The surface covered by this minibinder is a long, mostly nonpolar groove on a DNA-binding transcriptional regulator of the MarR family, from Bacillota. Its walls are the target's first long helix and two helices near its far end. At one edge, a short loop and a histidine-bearing turn add polar groups and exposed backbone. Structures and outcomes alike were computed from modelled interfaces, not measured by experiment.

Target sequence: MEKNVTIGQVNAAIYRNIQMLLSSTLNDLDIKNGQYDFFLVISLWEGLSQKELSEHLHISKSTTAKAVKNLTEKGYVRRQKDERDGRIEHLYLTEKGREKSPFVQSIFQKIIDVSTKGLSQTEITQLLTLMQKVLDNIISENMLLSEKEYENE

Starting binder: SDRITRVLEVQLRYLQRYREFHHDMDEEQREAIDAAEKLAEKLLEARKNKGSSFFDDDGMKGLVFLLIIIVSKITGNSSFAEILLRPLA

Structure prediction before any mutation:
């Protein structure tokens, strides 16, 4: 079964399994599973507006507002109105939020360490080079297929 | 405005600046940085040309995620990974 897995399937599985690891590791926070993304972006980019947060995550304004409200009610995030446009609110961590930020950062370091465990620098370079070769082949084939589509129209 | 495109552009800029400020990299690290930069460039080009049809969103996110993880490993900068991994999680 596993020997029939394509490169595309492996890449998708990597993404999904890292999401699972994130969810499992972050489960001990009193932040809802789907809302830790908002906390992380705010922690890394304090002062961004709620609109920028929505755009950065590609999540609707209403979903973003609910997440910010929850994080604010839990004491992790605070809002500050823009001096020039009171409709804009900038987002910051509270002291409680800053106390949790190192723990969240350590989760990403754990993902990096686990994912690369046992890989030498040479193996990392080979992995990158082999992925480039695969990508080059796919790009070349897509270009050929696109040319055929124009010719048949 | 495409999330994957922005992540790749930030990552590419980071790799270029890292090379500029780390002249004393050993050969192995330099080769890894060069390979990562080249992969990022090709992914960005493929994304701009709507070549994403081979990878669905999860496959493309997985590849970009792997690239972010590797760059963070070879540069030792997990804070950079936090910025980039968040858009895809």
């Amino acid at each position: 079964m596993e020997k029939n897995v394509t490169i595309g399937q492996v890449n998708a599985a990597i993404y999904r399994n890292i999401q699972m690891l994130l969810s499992s590791t972050l489960n001990d926070l009193d932040i809802k599973n789907g809302q830790y993304d908002f906390f992380l972006v705010i922690s890394l980019w304090e002062g961004l507006s709620q609109k920028e947060l929505s755009e950065h995550l590609h999540i609707s304004k209403s979903t973003t507002a609910k997440a910010v409200k929850n994080l604010t009610e839990k004491g992790y995030v605070r809002r500050q109105k823009d001096e020039r446009d009171g409709r804009i609110e900038h987002l910051y961590l509270t002291e409680k939020g800053r106390e949790k930020s190192p723990f969240v950062q350590s989760i990403f370091q754990k993902i990096i360490d686990v994912s690369t465990k046992g890989l030498s620098q040479t193996e990392i370079t080979q992995l990158l080079t082999l992925m480039q070769k695969v990508l080059d082949n796919i790009i070349s084939e897509n270009m050929l297929l696109s040319e055929k589509e124009y010719e048949n129209e | 405005s495409d999330r994957i495109t922005r992540v790749l552009e930030v990552q590419l800029r980071y790799l270029q600046r890292y090379r500029e400020f780390h002249h004393d990299m050993d050969e192995e690290q330099r080769e890894a940085i060069d390979a990562a930069e080249k992969l990022a460039e090709k992914l960005l080009e493929a994304r701009k040309n709507k070549g994403s049809s081979f990878f669905d969103d999860d496959g493309m996110k997985g590849l970009v995620f792997l690239l972010i993880i590797i760059v963070s490993k070879i540069t030792g900068n997990s804070s950079f990974a936090e910025i980039l991994l968040r858009p895809l999680a």

Numbering runs along each chain as shown. In the starting model, binder helix 2, from about Glu28 to Ala46, lay along the target helix running from Gln121 to Ile139. Binder helix 3 sat between that helix and the target's first one, with binder Leu63, Phe65, Ile69 and Ile70 facing nonpolar side chains. Two salt bridges framed the site: binder Asp58 with target Arg16, and binder Lys42 with target Asp136. Binder helix 4 and the tail after it lay near target Gln109 and His56. Each candidate below was built on the current lead, which was replaced only when a candidate was predicted to bind more strongly.

## Candidate 1: G62A

The mutation G62A, in binder helix 3, was predicted to leave binding about the same, so the starting design remained the current lead. Gly62 had only grazed target Asn11, Ile14 and Tyr15, whereas Ala62 rested firmly on Asn11 and Tyr15. Nearby, however, binder Asp58 lost its salt bridge with target Arg16 and its contacts with Ala12 and Tyr15. The small nonpolar gain was probably offset by the lost charge pairing.

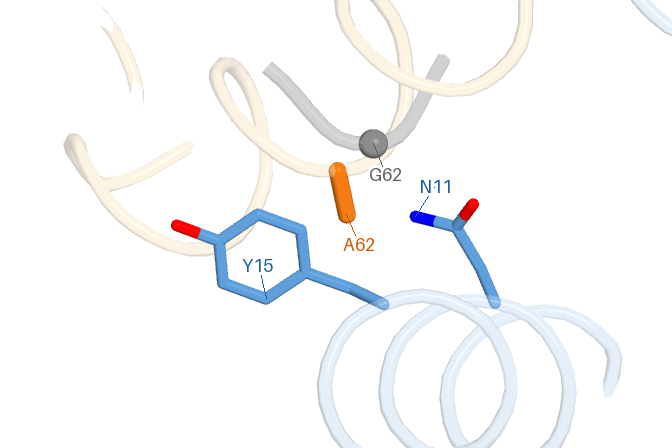
G62A in close-up, with the old side chain gray, the new one orange, and target Asn11 and Tyr15 blue. In every panel, a dashed line is a polar contact in that particular model; some don't hold up in repeat predictions, and the text doesn't count them.

## Candidate 2: K50L

K50L, near the end of binder helix 2, was predicted to strengthen binding, and this candidate became the current lead. Lys50 had no steady partner on the target; Leu50 settled against target Asn142. That came despite the loss of a backbone hydrogen bond from binder Ser1 to target His58 and of the contact between binder Phe55 and target Ile138. A likely reason is that leucine, unlike lysine, has no charge to strip of water when it lies against the target.

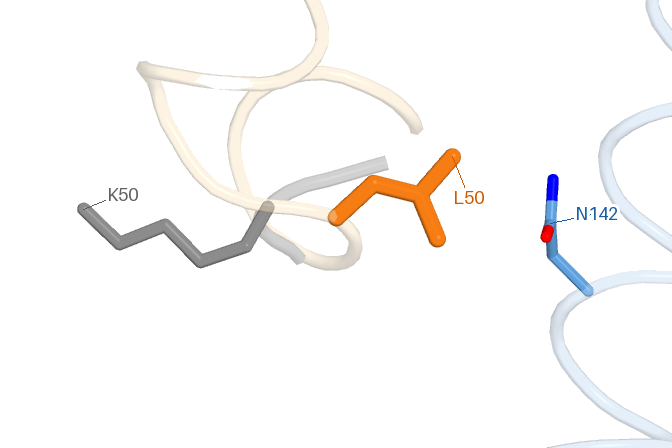
K50L in close-up, with target Asn142.

## Candidate 3: A35S, K38L, K61I and L63W

Together, A35S and K38L in binder helix 2 and K61I and L63W in helix 3 were predicted to weaken binding, and the current lead stayed in place. Locally, little seemed wrong. Ser35 kept the contacts of Ala35 and added a hydrogen bond to target Gln132, Leu38 pressed more firmly on Gln132, and Ile61 stayed on target Tyr15. Trp63 reached Val134 and Leu135 as well as Met131. Elsewhere, binder Asp58 lost Ala12 and Tyr15, and binder Ile69 lost Ile112. The much bulkier tryptophan may have disturbed these neighbors, but the four mutations cannot be separated.

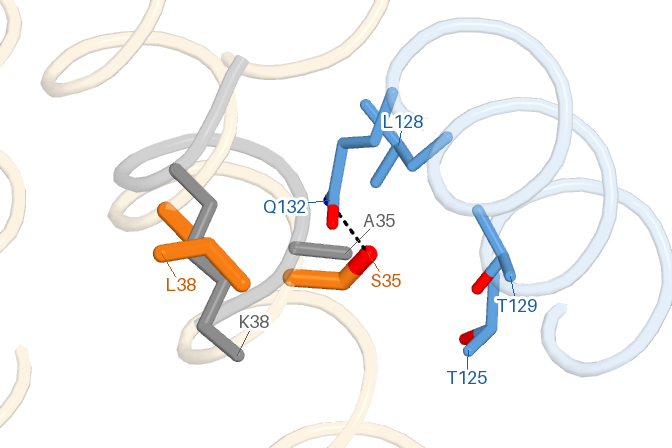
A35S and K38L in close-up, with target Thr125, Leu128, Thr129 and Gln132.

## Candidate 4: A89S

Changing the last binder residue, A89S, was predicted to strengthen binding, and the result became the current lead. Neither Ala89 nor Ser89 had a steady contact with the target. In the new model binder Ala81 met target Phe108, Glu82 met Val41 and Leu85 met Leu22, while binder Ile70 lost Leu127. Nothing in the contacts ties those shifts to the serine, so the improvement remains unexplained.

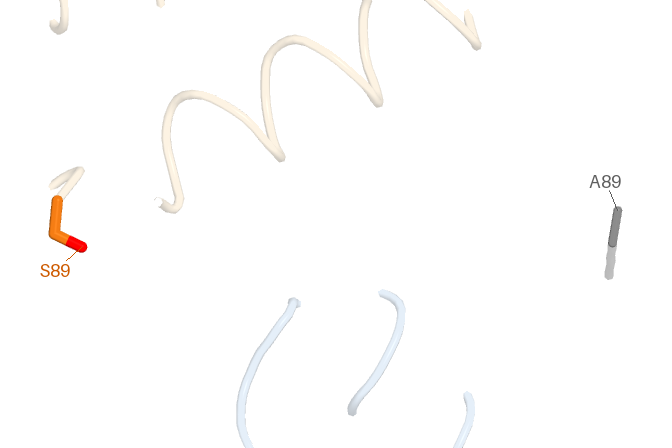
A89S in close-up, where no target residue lies close enough to be drawn.

## Candidate 5: F65Y, K73F, I74V and L88M

This candidate combined F65Y, K73F and I74V in binder helix 3 with L88M in the tail, and it was predicted to weaken binding greatly. The lead did not change. Tyr65 kept the contacts of Phe65 with target Tyr15, Ile18 and Gln19 and added a hydrogen bond to Gln19. Phe73 touched Ile124 as well as Thr116. Val74, though, only brushed Ile124, and the backbone hydrogen bond from position 88 to target Tyr15 disappeared. Binder Ala81, Glu82 and Leu85 also lost their contacts with Phe108, Val41 and Leu22. The smaller valine probably had less surface to offer, but no single mutation can be blamed for so large a drop.

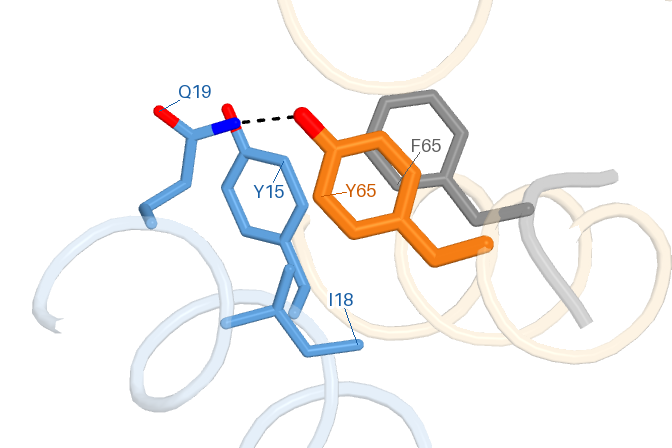
F65Y in close-up, with target Tyr15, Ile18 and Gln19.

## Candidate 6: I70L

I70L, in the middle of binder helix 3, was predicted to make no real difference to binding, and the current lead was kept. Ile70 had rested on target Leu128; Leu70 touched Ile124 and Leu127 too. Binder Glu28 also gained a hydrogen bond to target Thr122, while binder Leu50 let go of Asn142. Isoleucine and leucine are equally nonpolar and similar in size, which may be why the exchange mattered so little.

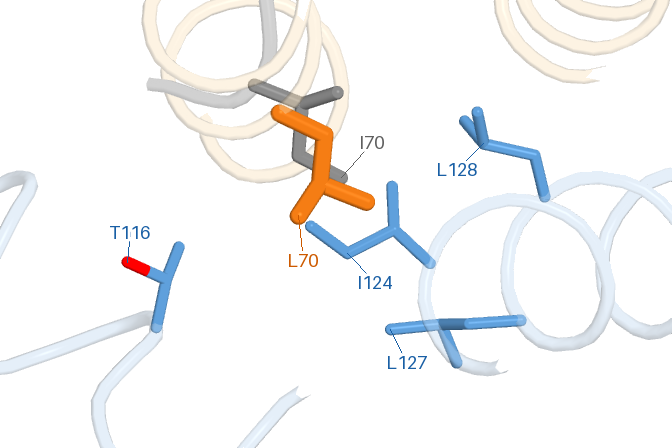
I70L in close-up, with target Thr116, Ile124, Leu127 and Leu128.

## Candidate 7: N49S and P87K

With N49S in binder helix 2 and P87K in the tail, binding was predicted to weaken, so the lead stood. Asn49 had touched target Met143, and the shorter Ser49 did not, as might be expected from its size. Pro87 had grazed Tyr15 and Gln19; Lys87 had no steady partner. Nearby in the tail, binder Arg86 lost its hydrogen bond to the backbone of target Gly34 and its contact with Ile59, and Leu85 lost Leu22. The shares of the two mutations are unknown.

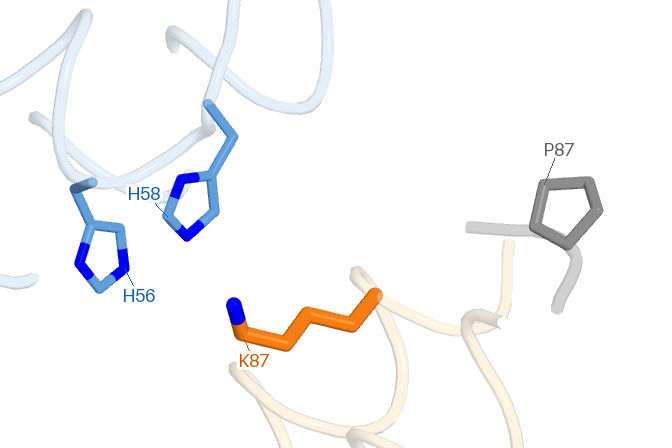
P87K in close-up, with target His56 and His58.

## Candidate 8: F65V

F65V, tested alone in binder helix 3, was predicted to leave binding essentially unchanged, and the current lead carried on. Phe65 had covered target Tyr15, Ile18 and Gln19. Val65 kept the first two and lost Gln19. Valine is smaller but still nonpolar, which probably suffices to hold this part of the target's first helix.

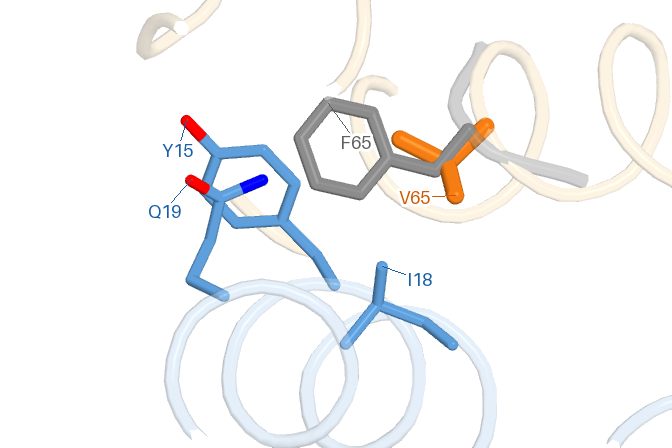
F65V in close-up, with target Tyr15, Ile18 and Gln19.

## Candidate 9: A46K

A46K, in binder helix 2, was predicted to weaken binding and was not carried forward. Both Ala46 and Lys46 lay against target Ile139, so the direct contact survived. Binder Leu50 lost Asn142, however, and binder Leu85 lost Leu22. The likeliest cost is that of holding a positive charge against a nonpolar isoleucine.

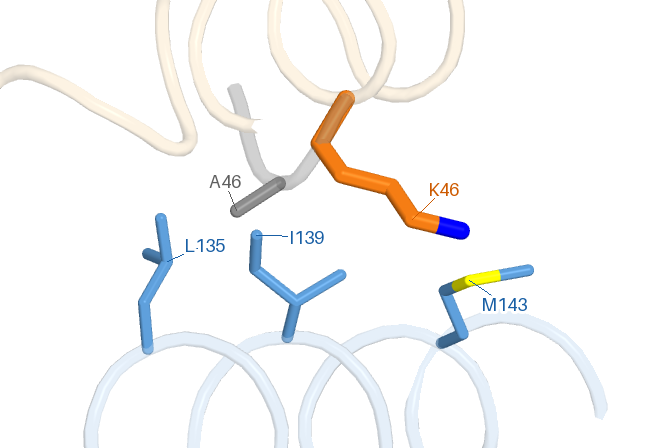
A46K in close-up, with target Leu135, Ile139 and Met143.

## Candidate 10: L63H and L85K

The pair L63H, in binder helix 3, and L85K, at the end of helix 4, was predicted to weaken binding; the lead was unchanged. His63 gained a hydrogen bond to target Asn11 and kept Met131, but lost Leu135. Leu85 had touched target Leu22, Tyr36, Asp37 and Phe108, and Lys85 gave up all four for a faint brush with His56. Binder Ala81 and Glu82 lost Phe108 and Val41 as well. A charged lysine is probably a poor stand-in for leucine beside Leu22 and Phe108, although L63H may have contributed.

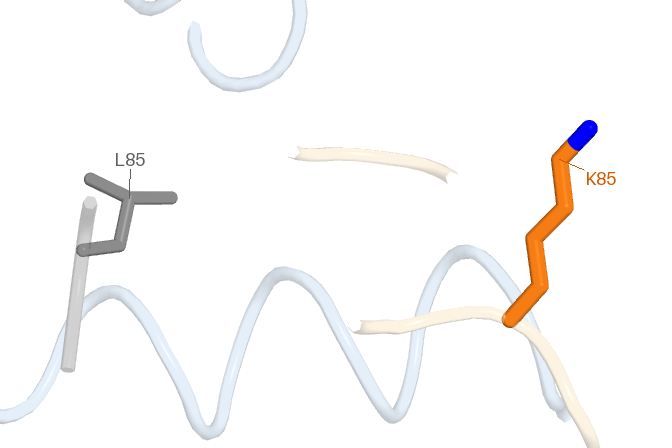
L85K in close-up, where no target residue lies close enough to be drawn.

## Candidate 11: Q29R, D58E, L63I and E82M

Q29R, D58E, L63I and E82M together were predicted to have no clear effect on binding, leaving the current lead as it was. Arg29, like Gln29, only skimmed target Gln121. Glu58 kept the salt bridge with target Arg16 and touched more of that residue. Ile63 exchanged Leu135 for Asn11 while holding Met131. Met82 gained Gln105 and Phe108 but lost Asp37, Val41 and a hydrogen bond to His56, and binder Leu85 lost Leu22 and Tyr36. The gains and losses may simply have balanced.

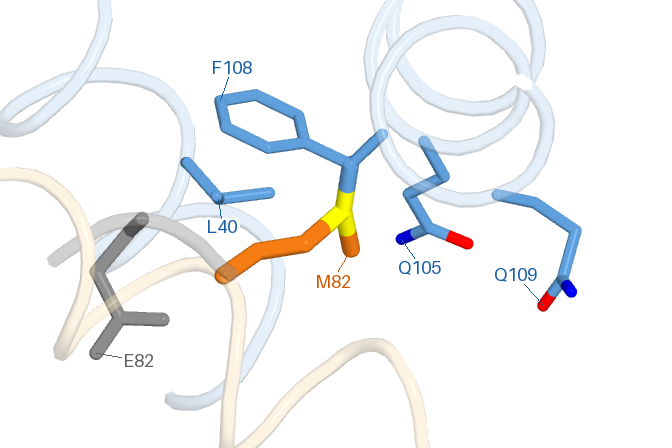
E82M in close-up, with target Leu40, Gln105, Phe108 and Gln109.

## Candidate 12: Q29R, D58E, L66I and S78V

Q29R and D58E, now joined by L66I in binder helix 3 and S78V in helix 4, were predicted to strengthen binding, and this candidate became the current lead. Arg29 and Glu58 behaved as in Candidate 11. Leu66 had merely grazed target Leu127, while Ile66 lay against Ile14. Ser78 had grazed Gln109 and Ile112, while Val78 rested on Phe108 and Gln109. One blemish appeared: binder Glu82 now sat close to target Asp37, which has the same charge. Nonpolar valine probably suits Phe108 better than serine does, but the four mutations were not tested apart.

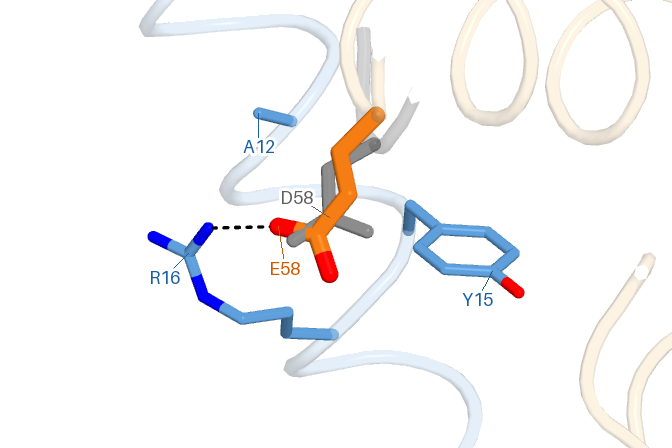
D58E in close-up, with target Ala12, Tyr15 and Arg16.

## Candidate 13: D2L and L88M

D2L, near the start of the binder, and L88M, in its tail, were together predicted to weaken binding, and the lead was retained. Asp2 had only skimmed target His58, and Leu2 had no steady contact. Leu88 had rested on target Tyr15 and made a backbone hydrogen bond to it; Met88 kept just a faint touch. Binder Arg3, Phe54 and Ala81 also lost contacts, with His58, Leu135 and Ile112. Losing the hydrogen bond at Tyr15 probably hurt, as it may have in Candidate 5.

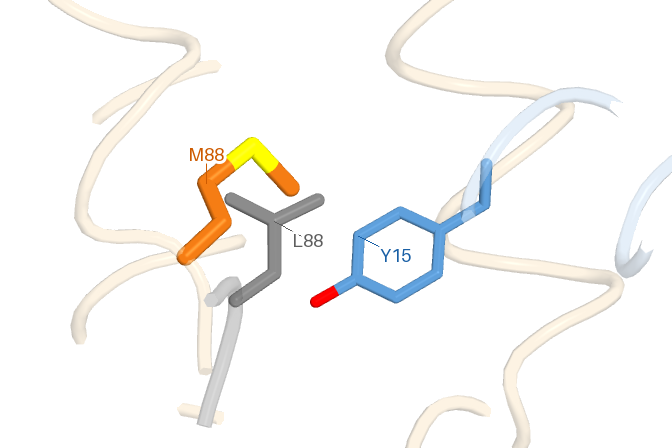
L88M in close-up, with target Tyr15.

## Candidate 14: K61Y and E82A

K61Y, in binder helix 3, and E82A, in helix 4, were predicted to strengthen binding, and the pair was carried forward as the current lead. Tyr61 stayed on target Tyr15, now as one aromatic ring against another. Ala82 kept Asp37 but gave up Leu40, Val41, Leu57 and a hydrogen bond to His56. Elsewhere, binder Arg3 gained a hydrogen bond to the backbone of target His58, and binder Leu39 and Ile66 gained Met131. Removing the negative charge beside Asp37 may have helped, though E82M removed it too, in other company, without a net gain.

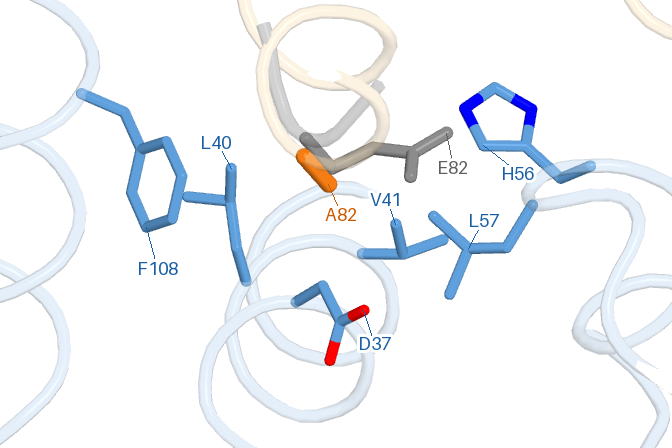
E82A in close-up, with target Asp37, Leu40, Val41, His56, Leu57 and Phe108.

## Candidate 15: Y61K, L63A, L84G and R86P

Y61K, L63A, L84G and R86P were together predicted to weaken binding greatly, and the lead did not move. Lys61 still touched target Tyr15, but Ala63 only grazed Met131 and Gly84 lost Ile18. Arg86 had made a salt bridge with target Asp37, a hydrogen bond to the backbone of Gly34 and a backbone hydrogen bond to Gln19; Pro86 kept none of them. Binder Arg3 formed a new salt bridge with Asp37, but lost its hydrogen bonds to the backbone of Leu57 and His58. Uncharged proline cannot replace arginine's pairing with Asp37, which is probably part of a shared loss.

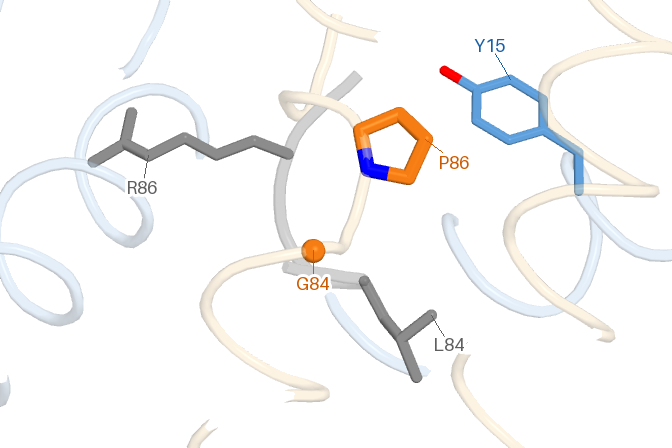
R86P and L84G in close-up, with target Tyr15.

## Candidate 16: A35T and K42N

A35T and K42N, both in binder helix 2, were predicted to weaken binding, so the current lead held. Thr35 stayed on target Leu128 but lost the backbone hydrogen bond to Gln132. Asn42 lost the salt bridge with target Asp136 and kept only light touches. Binder Ala32 also lost Gln121 and its backbone hydrogen bond to Thr125. Neutral asparagine cannot pair with Asp136 as lysine does, a probable cost that cannot be separated from that of A35T.

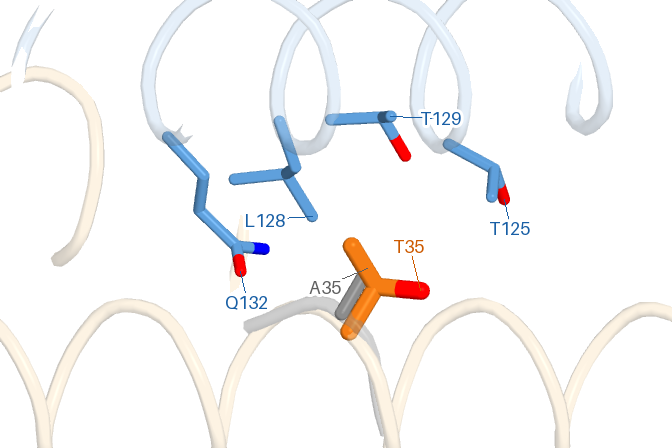
A35T in close-up, with target Thr125, Leu128, Thr129 and Gln132.

## Candidate 17: E58L, I70L, L85M and R86E

E58L, I70L, L85M and R86E in combination were predicted to weaken binding greatly, and the candidate was not adopted. Leu58 kept its packing but lost the salt bridge with target Arg16. Leu70 again added Leu127. Met85 left Tyr36 and Asp37 for Leu22, Leu26 and Phe108. Glu86 lost the salt bridge with Asp37 and both hydrogen bonds, keeping faint touches on Gly34 and Ile59. Losing two charge pairs probably outweighed the new nonpolar contacts, though the mutations were not separated.

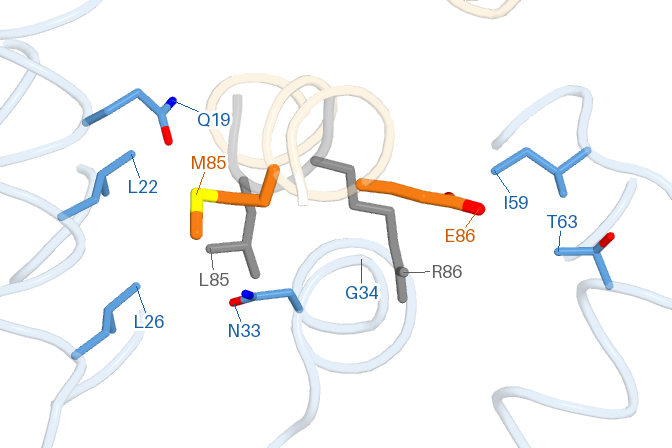
L85M and R86E in close-up, with target Gln19, Leu22, Leu26, Asn33, Gly34, Ile59 and Thr63.

## The design that came out ahead

Candidate 14 finished as the overall best. It carries Q29R, K50L, D58E, K61Y, L66I, S78V, E82A and A89S, and is predicted to bind far more strongly than the starting design.

Final binder: SDRITRVLEVQLRYLQRYREFHHDMDEERREAIDAAEKLAEKLLEARKNLGSSFFDDEGMYGLVFILIIIVSKITGNVSFAAILLRPLS

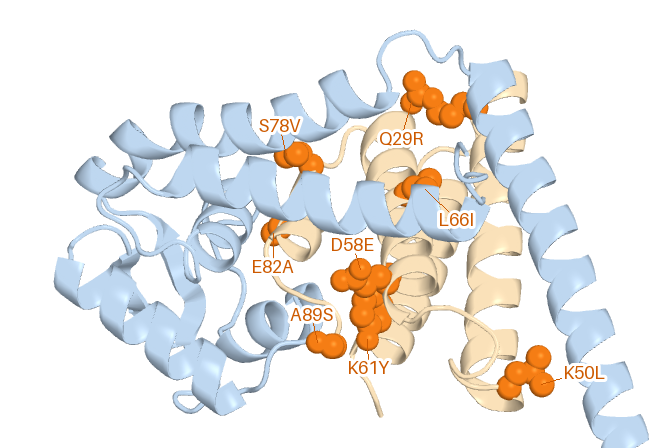
The whole final complex, with the target pale blue, the binder pale orange and the side chains that differ from the start as orange spheres.

## What this surface wants from a binder

The predictions favor a nonpolar core with charges placed only where the target offers a partner. Along binder helix 2, small or nonpolar side chains at 35, 39, 43, 46 and 50 suit the target helix from Leu128 to Asn142. The single tests at 46 and 50 agree that lysine is best avoided there.

In binder helix 3, positions 63, 65, 66, 69 and 70 need nonpolar side chains. Swaps of similar character were tolerated at 65 and 70 when tested alone. No replacement for Leu63 accompanied a gain, though all came in combinations. Tyrosine at 61 looks suitable against target Tyr15, with the same caveat.

Charge matters most at three places: an acid at 58 for target Arg16, lysine at 42 for Asp136 and arginine at 86 for Asp37. Every candidate that gave up one of the last two side chains was predicted to be weaker, as was the one that put leucine at 58, but always alongside other mutations. A negative charge at 82, near Asp37, seems better avoided.

Near the tail, the predictions favor leucine at 85 and 88 and valine at 78. The benefit of serine at 89 has no visible cause, and is better treated as an observation than as a rule.